The nanobody covered a mostly helical face of a bacterial DUF1292 domain-containing protein, where nonpolar side chains lay among acidic ones and a strand ran along one edge. All structures were computed, and each outcome reflects a prediction about the interface rather than a measured affinity.

Target: MTNAQITIGGKEVEIVYATAMTSGYGHKKVTVELMYDGNRKSFYATTNCMPAYDAANDLEGQEKYVAFYDLIDSKIEDEVAEWLEAL

Starting nanobody: QVQLVESGGGLVQAGGSLKVSCAASGRTGIIHAMAWFRQAPGKEREFVSGIRITLITEYADSVKGRFTISRDNTKNTVSLQMDSLKPEDTAVYYCAALNRYSRSITDEEDYDYWGQGTQVTVSS

Structure prediction before any mutation:
Amino acid sequence: MTNAQITIGGKEVEIVYATAMTSGYGHKKVTVELMYDGNRKSFYATTNCMPAYDAANDLEGQEKYVAFYDLIDSKIEDEVAEWLEAL
Amino acid sequence: QVQLVESGGGLVQAGGSLKVSCAASGRTGIIHAMAWFRQAPGKEREFVSGIRITLITEYADSVKGRFTISRDNTKNTVSLQMDSLKPEDTAVYYCAALNRYSRSITDEEDYDYWGQGTQVTVSS
Repeated sequence: MTNAQITIGGKEVEIVYATAMTSGYGHKKVTVELMYDGNRKSFYATTNCMPAYDAANDLEGQEKYVAFYDLIDSKIEDEVAEWLEAL
Repeated sequence: QVQLVESGGGLVQAGGSLKVSCAASGRTGIIHAMAWFRQAPGKEREFVSGIRITLITEYADSVKGRFTISRDNTKNTVSLQMDSLKPEDTAVYYCAALNRYSRSITDEEDYDYWGQGTQVTVSS
């Protein structure tokens, strides 16, 4: 297994890529690309929790991917669940 | 694959302070969260404090304002500074690590890696 994996509804999902960009005053837009069973899809949300963002942004590689996912998980969880169910 | 080693326990008088530390080693991979649990004689083990890879923290109500958790992501270490200690804080303190993502970090059944525990005794 790769280190950048998460479990959602009993499915093991890979975080292939995650990044962030400034999205207005005091906000960051965080984007994650998930993969399950060869299917890829990107999800994004904004965060204004800058101390958590700064901690995540100081990480490298797959640790950064997991940390970025954690920042936006609560905001994208329904979309991710709907995507996984439709597969 | 992950070994957790606690240190820093001991005997202290009520109102005193102690710091316990825990280092993770081995094939650690991504440690999403590290936490402290404690078990007093005759009681169930309970969550004390946890800290995510993002450094976001959680505390049990009974320790808020007295305990401070910190984490060094480069060393995979976690520390718990315990101030204003009470006899009720007497327990074996266990370090635990969670190597997969979870929205909750307070549930002991989710943690796969555990230290051997360190005794903290608070005398009156």

Numbering is sequential along each chain, with no antibody scheme. Every mutant was made from, and compared with, the parent sequence, meaning the best design up to that point.

The first edit, H32K, replaced a CDR1 histidine that only grazed the target's V66 and D70. It was predicted to destabilize the complex, and no reliable binding mode emerged. Lysine could in principle pair with the aspartate, but its charged tip may have suited the neighboring valine poorly.

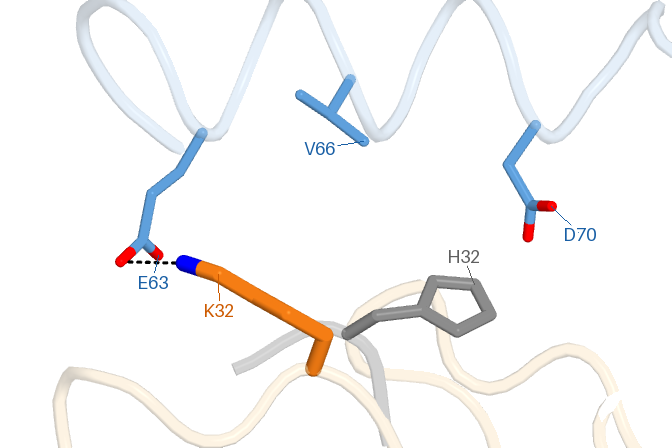
H32K near the target's E63, V66 and D70, with the old side chain gray, the new one orange and target residues blue. Throughout, dashed lines are the polar contacts of just the one model drawn; the discussion ignores those that don't recur across predictions.

In CDR2, I53R replaced an isoleucine resting against the target's L59, E63 and A67. This mutant was predicted to destabilize the complex and could not be placed with confidence. Despite the nearby glutamate, the leucine and alanine probably favored a nonpolar partner.

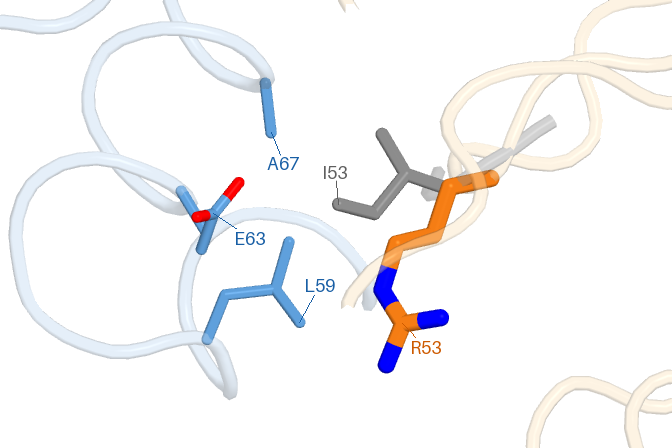
I53R with the target's L59, E63 and A67.

H32W put tryptophan in place of the histidine that skimmed the target's V66 and D70. It was predicted to stabilize the complex greatly and became the parent sequence. The indole packed on both residues, likely filling space that histidine had left open. Elsewhere, binder R103 reached target S74, while binder I30 and I53 lost target V66 and A67, respectively, and binder R52 lost its salt bridge to target D70.

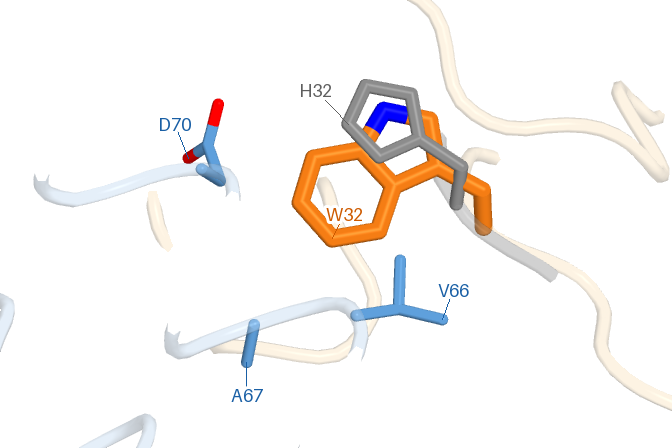
H32W with the target's V66, A67 and D70.

R103Q changed a CDR3 arginine that formed salt bridges with the target's D73 and E77 and touched S74. The prediction was a large destabilization. Glutamine still packed on D73 and hydrogen-bonded to E77, and binder R52 regained its bridge to target D70, but these apparently did not make up for the two lost ion pairs.

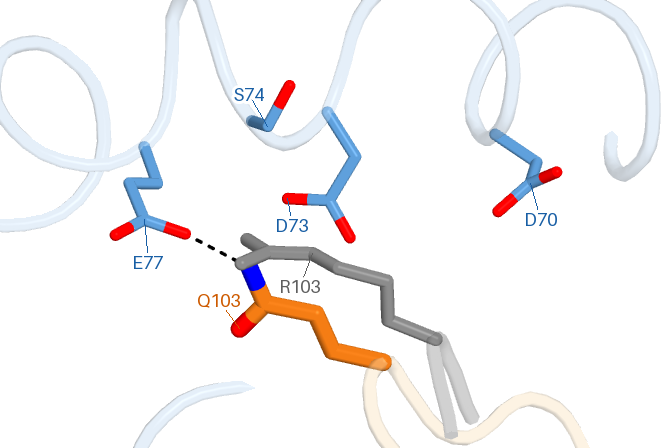
R103Q with the target's D70, D73, S74 and E77.

The next mutant combined R52K in CDR2, where arginine now hardly met the target's D70, with S104R in CDR3, where serine had no lasting contact. Together they were predicted to stabilize the complex, and both entered the parent sequence. The lysine formed a salt bridge with target D70, while the new arginine found no steady partner. Binder W32 and R103 added packing on target A67 and D73, respectively. The bridge was a plausible cause, though neither edit was tested alone.

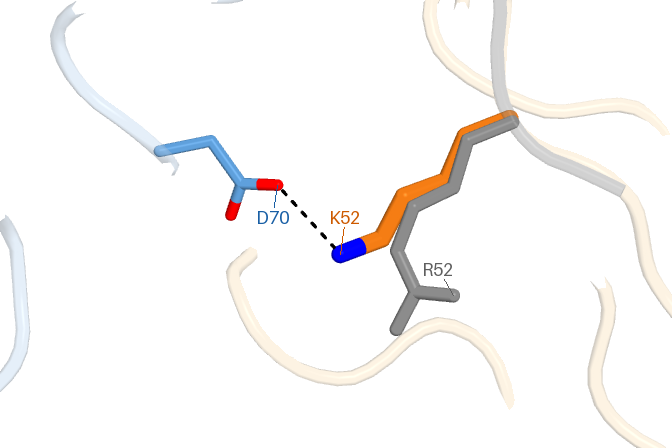
R52K with the target's D70.

Y101T replaced a CDR3 tyrosine that packed on the target's I6, V66, Y69, D70 and D73 and hydrogen-bonded to both aspartates. It was predicted to destabilize the complex severely. The nanobody shifted, leaving threonine against target E63 and V66 and rearranging contacts in CDR1 and CDR2. The small side chain probably could not span the site that had held the ring.

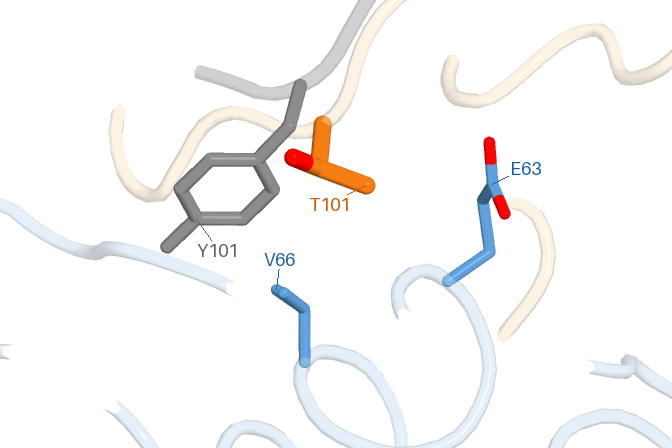
Y101T with the target's E63 and V66, the earlier binder superimposed on the mutant's pose.

I53D introduced aspartate where the isoleucine now leaned on the target's E63. Strong destabilization was predicted, with no dependable pose. Repulsion from the glutamate was a likely contributor, and the earlier arginine result suggested that this position disliked charge of either sign.

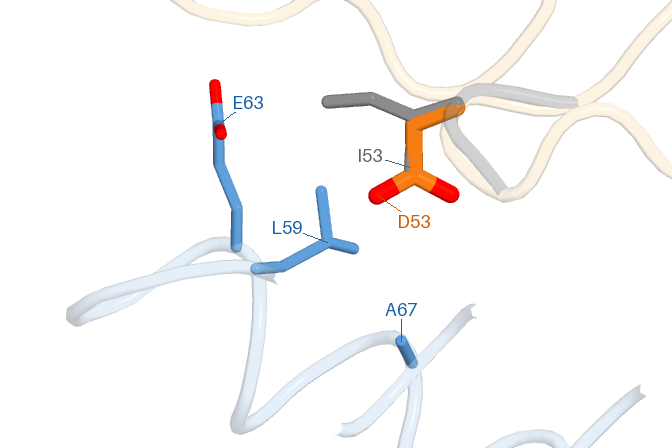
I53D overlaid on the parent's pose, with the target's L59, E63 and A67.

Y101H and R103Y together replaced the tyrosine spanning the target's I6, V66, Y69, D70 and D73 and the arginine bridging D73 and E77. The pair was predicted to destabilize the complex sharply, and its placement was uncertain. Shrinking the ring and removing the charge could each have contributed.

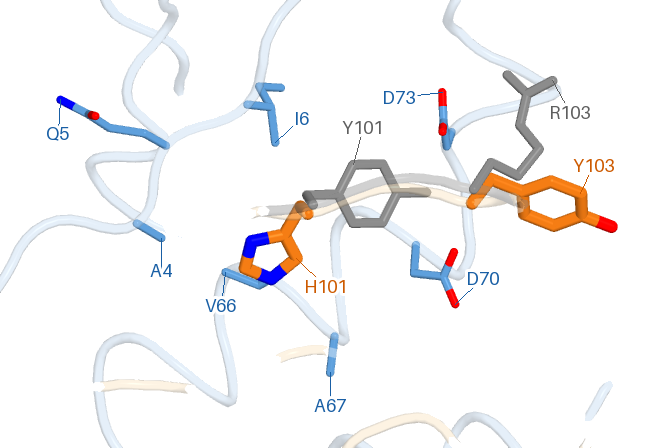
Y101H and R103Y overlaid on the parent's pose, with target residues including I6, V66, D70 and D73.

Another mutant paired I30T, at a CDR1 isoleucine touching the target's Q62 and E63, with Y101R, at the tyrosine hydrogen-bonded to D70 and D73. These edits were predicted to destabilize the complex. Threonine hydrogen-bonded to E63 but lost Q62, and arginine formed salt bridges with both aspartates but missed target I6. Binder W32 and I53 also lost packing, while binder L55 gained some. The new polar contacts may not have repaid the lost packing, although the two edits could not be separated.

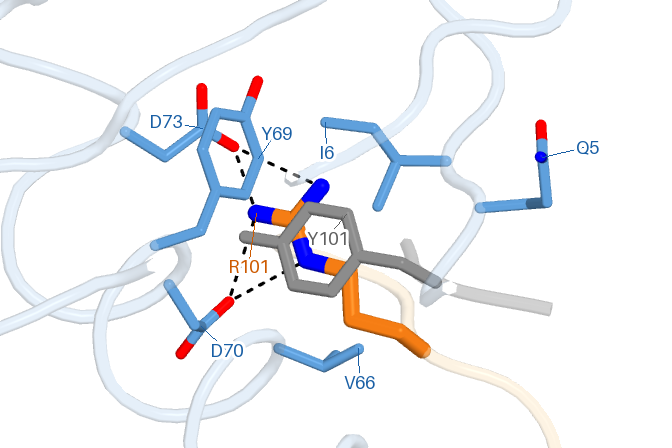
Y101R with target residues including I6, Y69, D70 and D73.

Y101K exchanged the same tyrosine, with its packing and two hydrogen bonds, for lysine. On its own, this edit was predicted to destabilize the complex heavily, and no convincing pose remained. A positive charge near the target's aspartates seemed no substitute for a broad ring.

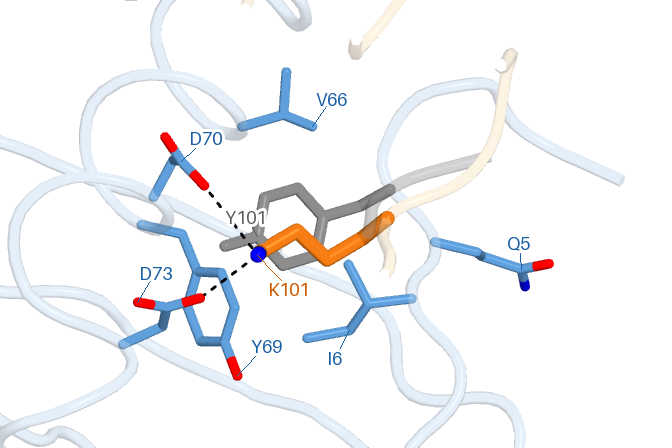
Y101K with target residues including I6, V66, D70 and D73.

R103G removed the side chain that lay on the target's D73 and S74 and paired with D73 and E77. A large loss of stability was predicted. Glycine only brushed target D70 and D73, leaving the salt bridges unreplaced, and it may also have loosened the loop.

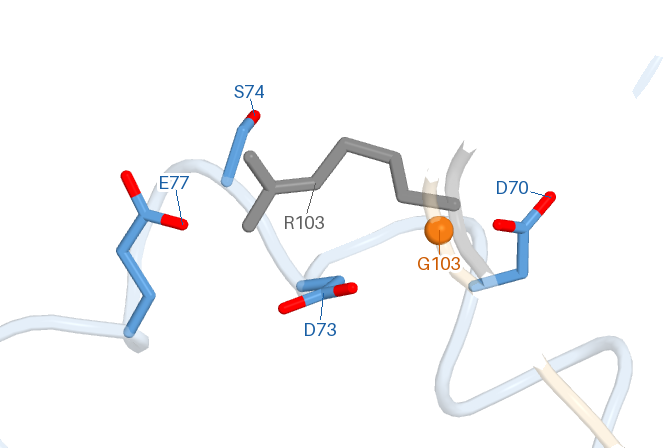
R103G with the target's D70, D73, S74 and E77.

T54Y enlarged a CDR2 threonine whose only contact by then was the target's A67. Predicted to stabilize the complex, it was carried into the parent sequence. Tyrosine packed on the target's A52, A55, A56, L59, A67, D70 and L71 and hydrogen-bonded to D70. The small alanines probably left room for a ring to settle among the leucines, with its hydroxyl available to the aspartate.

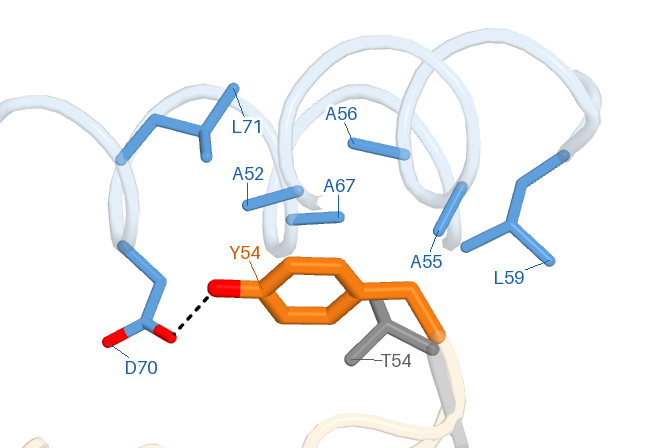
T54Y with the target's A52, A55, A56, L59, A67, D70 and L71.

I56Y changed a CDR2 isoleucine touching the target's A52, while Y101Q changed the tyrosine reaching from I6 to D73. The mutant was predicted to destabilize the complex greatly. Binder Y56 had no stable contact, and binder K52 and Y54 each lost some packing. Glutamine kept both hydrogen bonds but no longer packed on target I6 or D73. This suggested that the hydrogen bonds alone were insufficient, although either edit could have caused the decline.

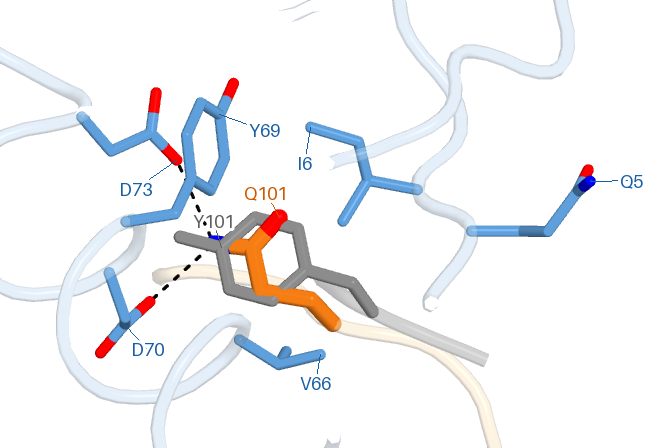
Y101Q with target residues including I6, Y69, D70 and D73.

R103K substituted lysine for the arginine bridging the target's D73 and E77. Predicted stability was essentially unchanged, and the parent sequence kept arginine. Lysine packed on D73 and retained the bridge to E77, so one ion pair apparently sufficed.

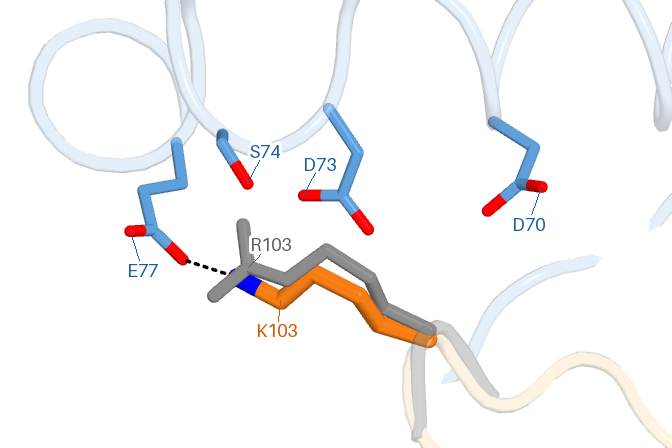
R103K with the target's D70, D73, S74 and E77.

R103H put histidine in place of that same doubly bridged arginine. It was predicted neither to stabilize nor to destabilize the complex appreciably, and arginine again stayed. Histidine packed on target D73 and hydrogen-bonded to D70 without any salt bridge, so an ion pair was not essential here. The contacts did not explain why it fared better than glutamine had in an earlier parent sequence.

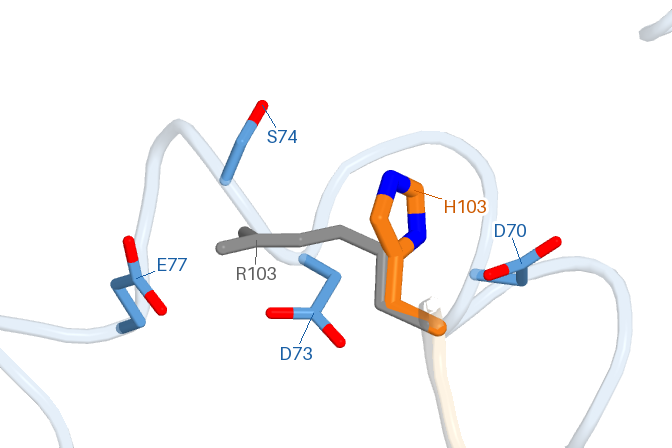
R103H with the target's D70, D73, S74 and E77.

W32Y and K52R replaced the tryptophan packed on the target's V66, A67 and D70 and the lysine paired with D70. They were predicted to destabilize the complex substantially, leaving no trustworthy pose. Arginine had earlier been tolerated alongside tryptophan, which cast suspicion on the smaller ring without isolating its effect.

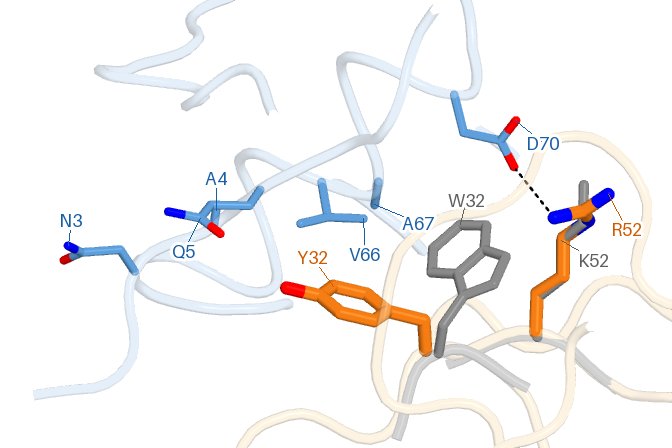
W32Y and K52R with target residues including V66, A67 and D70.

The best design overall carried H32W, R52K, T54Y and S104R. Its interface was modelled with confidence, and it was predicted to form a far more stable complex than the starting nanobody.

Final nanobody: QVQLVESGGGLVQAGGSLKVSCAASGRTGIIWAMAWFRQAPGKEREFVSGIKIYLITEYADSVKGRFTISRDNTKNTVSLQMDSLKPEDTAVYYCAALNRYSRRITDEEDYDYWGQGTQVTVSS

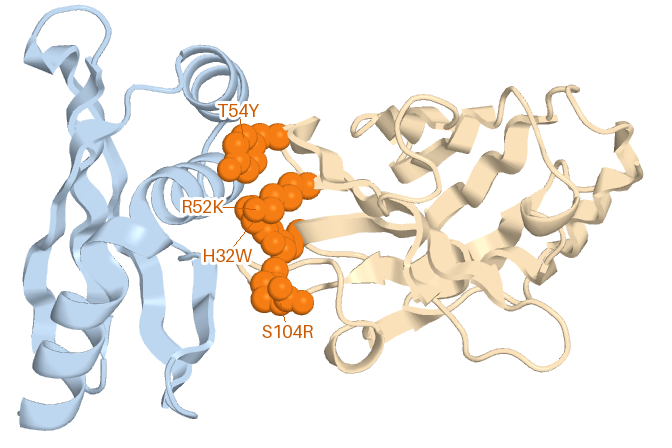
The whole final complex, with the target pale blue, the binder pale orange and side chains that differ from the start as orange spheres.

For this target, the predictions favored three aromatic side chains on the binder, all touching target D70. Tryptophan at 32 covered target V66 and A67, tyrosine at 54 filled the alanine and leucine patch, and tyrosine at 101 reached target I6 and Y69 while hydrogen-bonding to D70 and D73. Beside them, the favored design had lysine at 52 paired with target D70, a nonpolar isoleucine at 53, and arginine at 103 facing target D73 and E77, where lysine or histidine did about as well.

The predictions disfavored lysine at binder position 32, either charge at 53, glutamine or glycine at 103, and every mutant that gave up Y101. Although the surface was acidic, they favored keeping close nonpolar and aromatic packing over trading it for extra positive charge.